# Designing a minibinder against a Bacilli MPN domain-containing protein

Target sequence: MKNEYTNQTKQHTVEELAHTAAKRVDIVKIQMVKDKSLLYKYRSIGCPNDGYQLMRQFLGDVDREYLVVLCLNTKNEPTNINCCHIGSINSSIAHPREIFKTAILSNSARIMVGHTHPSGNPEPSEADLVMTARLTEAGELLGINVIDHIILGDDDFVSLKAGGYL

Starting binder sequence: SSRLARFILEAFKDPDLRRFFLDFNKKSGIFSLLEKKGVTVEEAVELLRKFQKEEGFSEETFERFVKIFRKRYGQ

This is the structural model for those sequences.
Amino acid sequence: MKNEYTNQTKQHTVEELAHTAAKRVDIVKIQMVKDKSLLYKYRSIGCPNDGYQLMRQFLGDVDREYLVVLCLNTKNEPTNINCCHIGSINSSIAHPREIFKTAILSNSARIMVGHTHPSGNPEPSEADLVMTARLTEAGELLGINVIDHIILGDDDFVSLKAGGYL
Amino acid sequence: SSRLARFILEAFKDPDLRRFFLDFNKKSGIFSLLEKKGVTVEEAVELLRKFQKEEGFSEETFERFVKIFRKRYGQ
């Protein structure tokens, strides 16, 4: 039985290698780099408001749409937070590969996502709901569940979990 | 939940089904109850029919919605 890779390994002379364009394949290491730290006043995320308060503390006052990923361990304790997208979320939805990147690298059990509406109105758009559904499916495949999506308004928020969309 | 996510991704391709979902979910919270097993699939379909008649959604919209709903939640 022959496999579809029937081109057998050629024995290359030194002269043949000198005449071919060999492909460089880099050997890499992967690591996350700490930027700075926040002091979170609780141990774990116990409700949507806990997530909202931490995300607001991280973002401060903002004038545009930010997408935030909060990574959680098995005890729902936040271990890291980052901003993975800056710009209009309605016209460019951040891909799961970008949302889950830090969670994968930090071996997180779960994530909470959040994003700001520059209008100050935290009511979810249809695009927000579709994005959340895509992230939920990706999270289940990866074993890193999305526990909530927080939409941050001026002084309030909407939890998509509480709203029955998650 | 994965079932709810798959339902949203399929139903939201159609504007009529999307509107049906959004209006119904705001009024009833039924998807949360289904996830907690607080209602049966057939009880939910009865509520969907009542909602469809009350709000004036078409029979076609109802039938397409329920087809996707049974696919994701029912046997």
């Amino acid at each position: 039985m022959k496999n579809e890779y029937t081109n057998q390994t050629k024995q290359h002379t030194v002269e043949e290698l000198a005449h071919t364009a060999a492909k460089r394949v880099d050997i890499v290491k992967i690591q996350m780099v700490k930027d700075k730290s926040l002091l979170y006043k609780y141990r774990s995320i116990g409700c949507p408001n806990d997530g909202y308060q931490l995300m607001r503390q991280f973002l401060g006052d903002v004038d545009r749409e930010y997408l935030v990923v909060l990574c959680l361990n098995t005890k729902n304790e936040p271990t890291n937070i980052n901003c993975c997208h800056i710009g209009s979320i309605n016209s460019s939805i951040a891909h799961p590969r970008e949302i889950f990147k830090t969670a994968i690298l930090s071996n997180s059990a779960r994530i909470m996502v959040g994003h700001t509406h520059p209008s100050g109105n935290p009511e979810p758009s249809e695009a927000d709901l579709v994005m959340t559904a895509r992230l939920t499916e990706a999270g289940e495949l990866l074993g890193i569940n999305v526990i909530d999506h927080i939409i941050l308004g001026d002084d309030d928020f909407v939890s998509l979990k509480a709203g029955g969309y998650l | 939940s994965s079932r709810l996510a798959r339902f949203i991704l399929e139903a939201f391709k159609d504007p009529d089904l999307r509107r049906f979902f959004l209006d119904f979910n705001k009024k009833s919270g039924i998807f949360s109850l289904l996830e907690k097993k607080g209602v049966t699939v057939e009880e939910a379909v009865e509520l969907l029919r009542k909602f469809q008649k009350e709000e004036g959604f078409s029979e076609e919209t109802f039938e397409r919605f329920v087809k996707i709903f049974r696919k994701r939640y029912g046997q």

All structures and binding effects described here are predicted by computer, not measured in a laboratory.

## The contact faces of helices 1 and 2

In binder helix 1, I8 rests against the target's A133, and in helix 2, L22 lies against the target's E126. What happens with I8L and L22N together?

The modelled interface deteriorates sharply, and no reliable binding pose emerges. Leucine branches differently from isoleucine, and asparagine is smaller and polar, so either could disturb the packing. The starting design remains the running best.

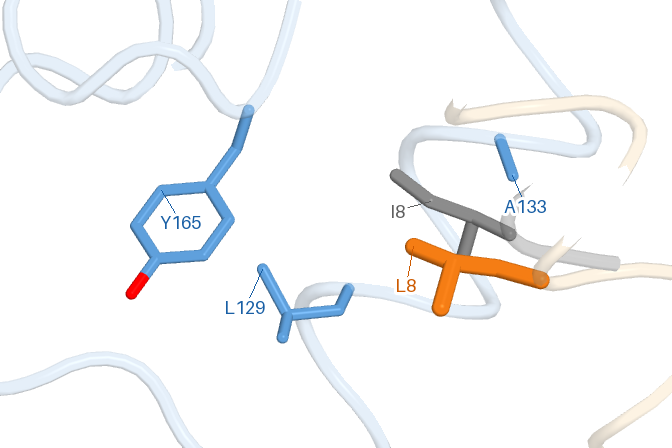
I8L near the target's L129, A133 and Y165, with the old side chain gray, the new one orange and target residues blue. The close-ups each come from a single predicted structure, whose polar contacts are dashed; the description keeps to bonds found in a majority of the models.

The binder's F21, in helix 2, packs against the target's Y165. How does F21L fare?

This single change makes the modelled interface deteriorate severely, leaving the binder's placement uncertain. Leucine is still hydrophobic, so the tyrosine probably calls for the broad, flat face of an aromatic ring.

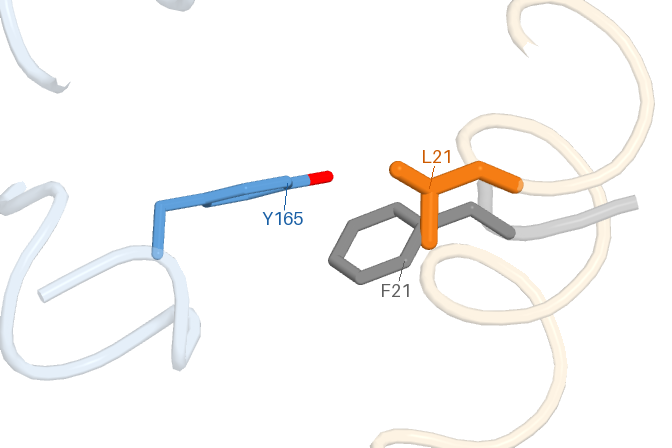
F21L beside the target's Y165.

On helix 1, L9 contacts the target's A133 and R134, while F12 covers its L129 and V130. What follows from L9K with F12Y?

There is a large deterioration in the modelled interface, with no dependable pose. Both changes add polar groups to a largely nonpolar contact, where shedding their water may be costly. Their effects cannot be separated.

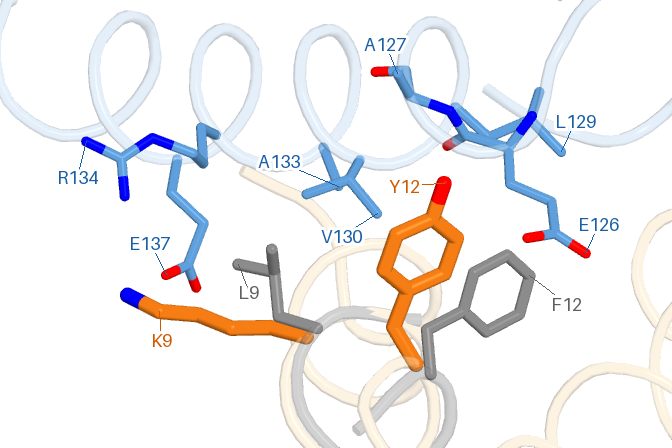
L9K and F12Y overlaid on the earlier pose, near the target's L129, V130, A133 and R134.

The binder's R6 lies along the target's E137 and forms a salt bridge with it, and I8 meets the target's A133. What do R6K and I8Y do?

The modelled interface deteriorates greatly, and the binder finds no convincing position. Lysine keeps the charge but offers fewer hydrogen bonds than arginine, while tyrosine adds considerable bulk. Either might be responsible.

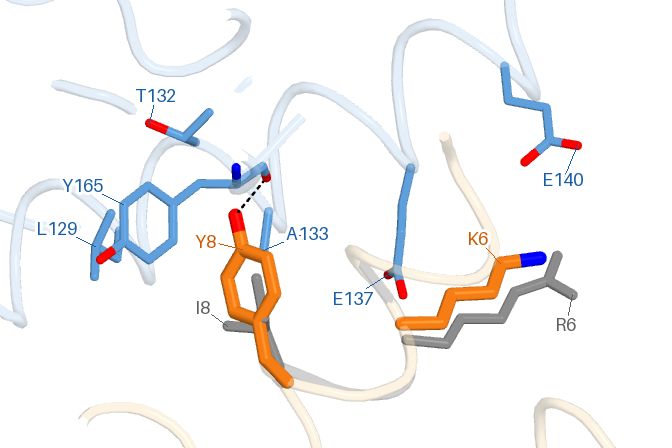
R6K and I8Y near the target's L129, A133, E137 and Y165.

The next round pairs I8W with L9D, replacing two neighbours that share the target's A133, with L9 also reaching its R134. What is the effect?

Again the modelled interface deteriorates sharply, without a trustworthy pose. Aspartate could in principle pair with R134, but it removes leucine's nonpolar surface, and tryptophan may be too large for position 8.

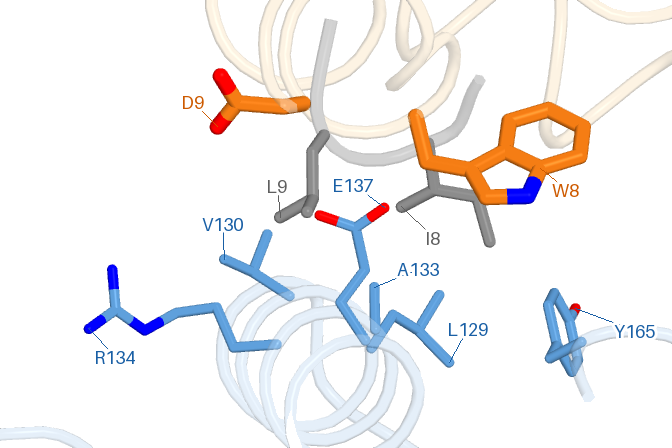
I8W and L9D overlaid on the earlier pose, near the target's L129, A133 and R134.

## Helix 2 and the adjoining loop

How does F21W affect the binder's ring contact with the target's Y165?

The modelled interface deteriorates, though less than with leucine. W21 still packs against Y165. Together, the two variants suggest that an aromatic ring matters here and that phenylalanine has the better size and shape.

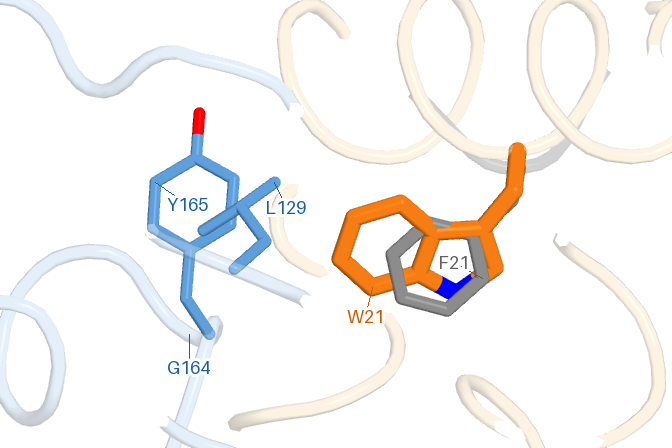
F21W with the target's L129, G164 and Y165.

K26, in binder helix 2, forms a salt bridge with the target's E123. What comes of K26G?

A severe deterioration of the modelled interface follows, and no pose can be assigned reliably. Glycine removes the charge pair and also tends to destabilize helices, so the cost may lie in the contact, the fold or both.

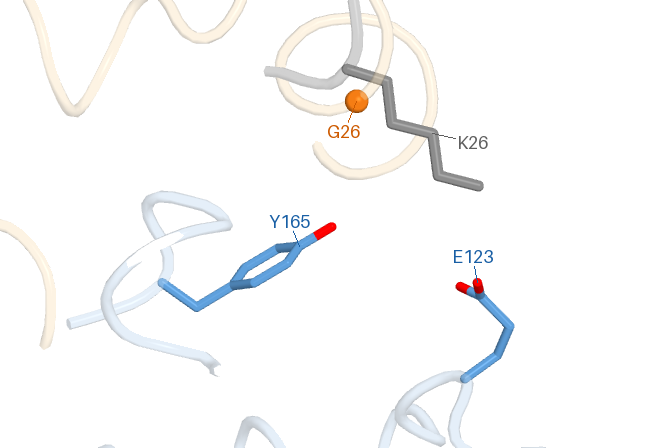
K26G with the target's E123 and Y165.

I30 sits in the binder loop after helix 2 and has no consistent contact with the target. What does I30K bring?

The modelled interface improves, and this design becomes the running best. K30 lies against the target's A162, G163 and G164. Elsewhere, the binder's F12 gains contact with the target's E126, and N25 with its Y165. Lysine's long, flexible chain probably reaches a surface that isoleucine cannot, and its charge may suit the exposed backbone carbonyls where the target helix ends.

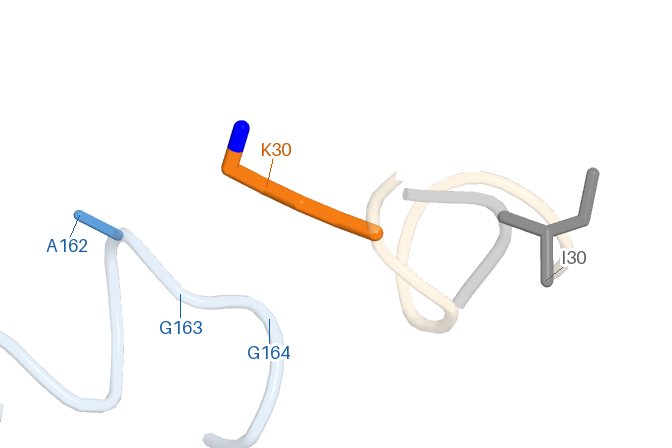
I30K, with the old binder overlaid on the new pose, beside the target's A162, G163 and G164.

In the running best, N25 of helix 2 hydrogen-bonds to the target's G163 backbone and to Y165, which it also packs against. K30 lies along the target's A162 to G164. How do N25S and K30V fare together?

With this pair, the modelled interface deteriorates. S25 only grazes Y165, with both hydrogen bonds gone, and V30 makes no lasting contact. Both replacements seem too short, and valine's lack of contact echoes that of the original isoleucine. The design with N25 and K30 is retained.

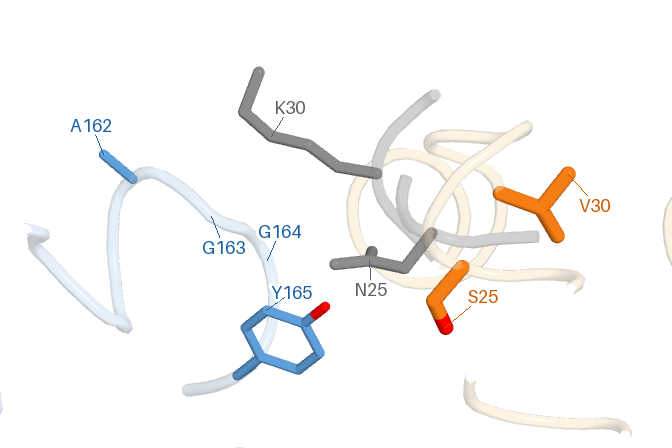
N25S and K30V near the target's A162, G163, G164 and Y165.

## The binder surface facing the target's E126 to E137

I8 still rests on the target's A133. What does I8Y do by itself in the running best?

The modelled interface deteriorates greatly. Y8 does hydrogen-bond to the backbone of the target's L129 and Y165, and packs against both as well as A133. However, the binder's S2 loses a hydrogen bond to the target's E137, and A5 loses its contact with that residue. The larger ring may push the start of helix 1 out of place, so extra local contacts need not make a better interface.

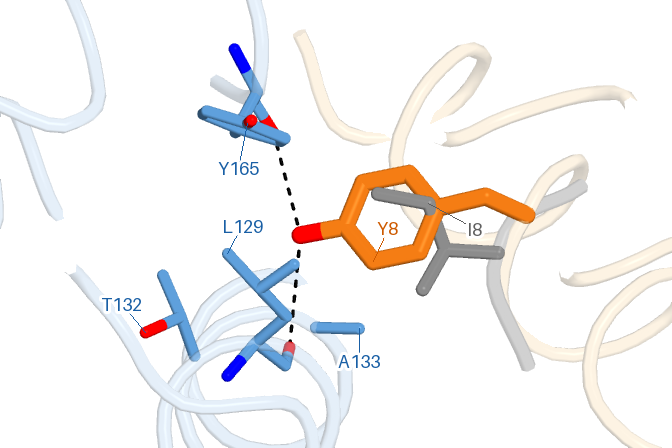
I8Y among the target's L129, T132, A133 and Y165.

A5, in helix 1, lies against the target's A133, T136 and E137. What is the result of A5F?

The change brings a large deterioration in the modelled interface, and no credible pose remains. Alanine probably lets the binder and target helices approach closely, leaving no room for a phenyl ring.

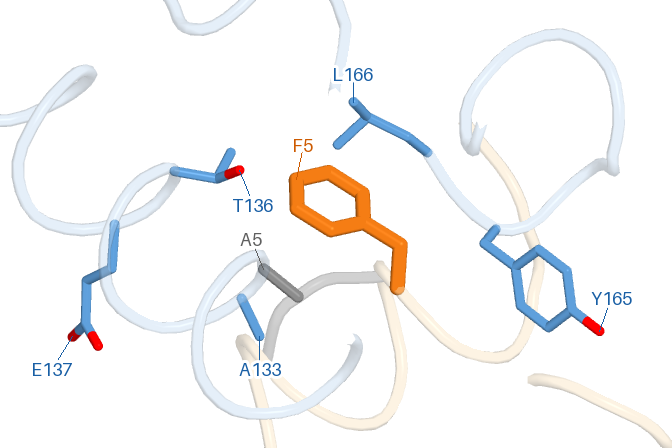
A5F near the target's A133, T136 and E137.

Another round combines A5I, at that same contact, with N25F, replacing the hydrogen-bonding partner of the target's G163 and Y165. What happens?

The modelled interface deteriorates steeply, with the binder's position unresolved. Isoleucine may crowd position 5, as phenylalanine seemed to, and F25 cannot make asparagine's side-chain hydrogen bonds. Neither change can be blamed individually.

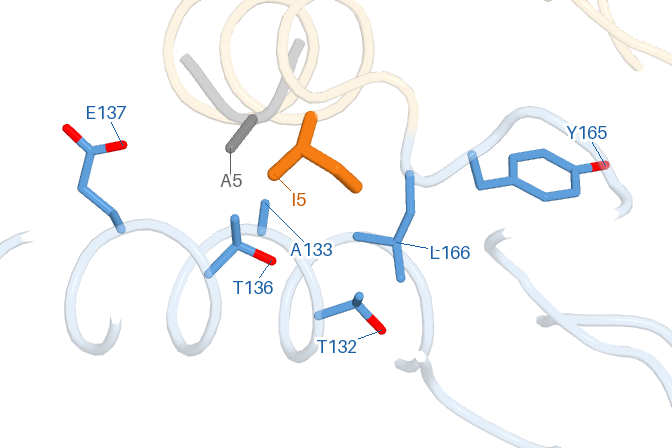
A5I near the target's A133, T136 and E137.

R18, in helix 2, packs against the target's E126 and forms a salt bridge with it. S32, in helix 3, just brushes the target's G164. How do R18Q and S32A perform?

Here the modelled interface deteriorates. Q18 keeps the packing but loses the salt bridge, while A32 brushes G164 much as serine did. The missing charge pair is the likelier cause, although neither change is tested alone.

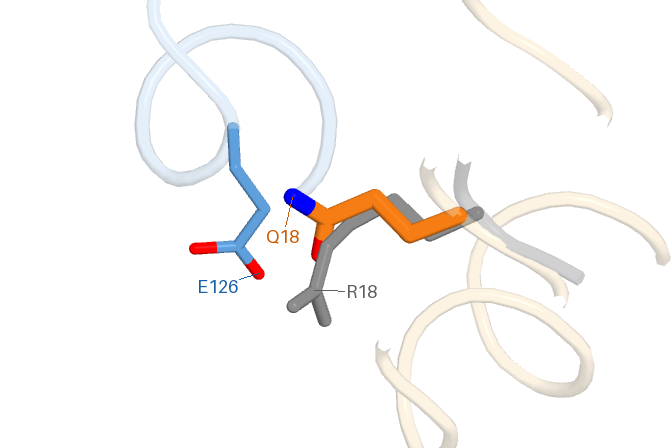
R18Q beside the target's E126.

What follows when I8V and L9R replace the binder residues that meet the target's A133 and, in L9's case, R134?

The modelled interface deteriorates sharply, and the binder adopts a different pose. V8 now contacts the target's L129 and Y165, while R9 packs against its G164 and Y165 and hydrogen-bonds to the G163 backbone. Lysine, aspartate and arginine at position 9 have all accompanied large losses, which suggests that charge of either sign is unwelcome, though each came with a second change.

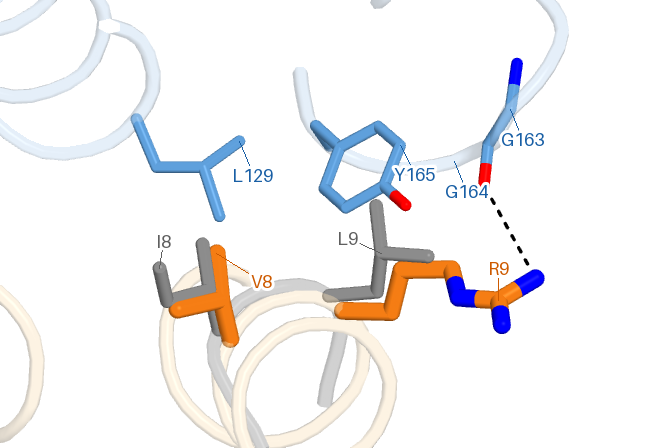
I8V and L9R, with the old binder overlaid on the new pose, near the target's L129, G163, G164 and Y165.

## Helix 1 and the amino terminus

F7 and A11 belong to helix 1, and neither touches the target consistently. What do F7L and A11V do?

The modelled interface improves, and both changes join K30 in the running best. Neither new side chain makes a steady contact, but the target's E137 gains a contact with the binder's L9 and loses one with A5. That exchange does not explain the gain, which might come from altered packing within the binder.

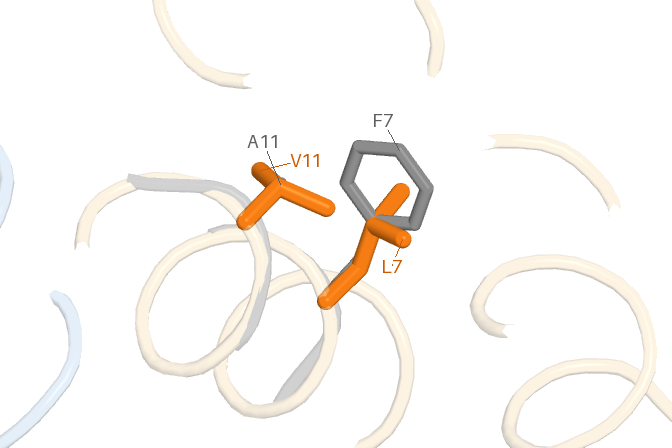
F7L and A11V, with no target residue close enough to be drawn.

At the binder's amino terminus, S1 lightly touches the target's T136 and L166, and S2 hydrogen-bonds to its E140. What comes of S1R with S2F?

The modelled interface improves, and both changes are kept. Neither R1 nor F2 holds a steady contact, and the target's E137 switches back from the binder's L9 to A5. The contacts leave this gain unexplained too, although added positive charge near the target's E137 and E140 could help.

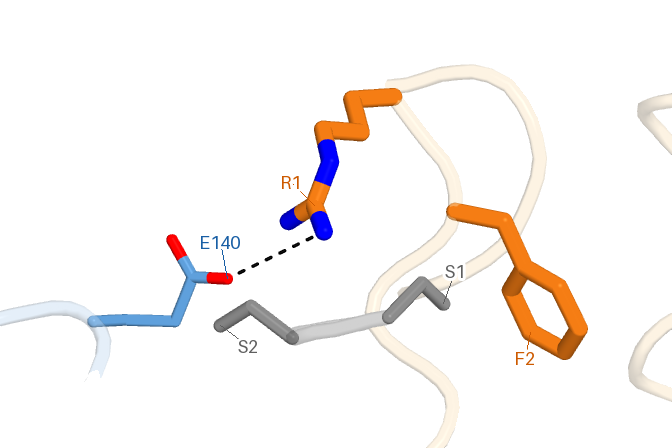
S1R and S2F, with the old binder overlaid on the new pose, near the target's E140.

## The complex as a whole

The overall best design carries S1R, S2F, F7L, A11V and I30K. Its modelled interface is greatly improved over the start and is predicted with confidence.

Final binder sequence: RFRLARLILEVFKDPDLRRFFLDFNKKSGKFSLLEKKGVTVEEAVELLRKFQKEEGFSEETFERFVKIFRKRYGQ

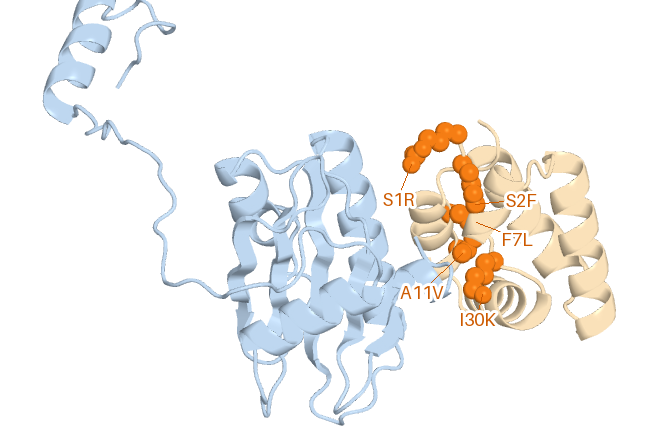
The final complex, with the target pale blue, the binder pale orange and side chains that differ from the start as orange spheres.

The predictions favor a nonpolar face on binder helix 1: L4 against the target's Y165 and L166, a small A5 against A133 and T136, I8 against A133 and Y165, L9 against A133 and R134, and F12 over L129 and V130. From helix 2, F21 and L22 meet the target's Y165, with phenylalanine preferred at 21.

Around this core, the predictions favor positive and polar side chains. The binder's R3 and R6 pair with the target's E137, R18 pairs with E126, N25 hydrogen-bonds to the G163 backbone, and a long K30 reaches G163 and G164. K26 appears worth keeping, although its salt bridge is not among the final contacts. The binder's K36 sits near the target's K161, a possible repulsion that remains untested.

The predictions argue against bulk at binder positions 5 and 8, other sizes at 21 and glycine at 26. Less certainly, they disfavor charge at 9, a neutral residue at 18 and the loss of asparagine at 25. Every favored change replaces a residue at the edge of the interface or outside it, leaving the core side chains intact.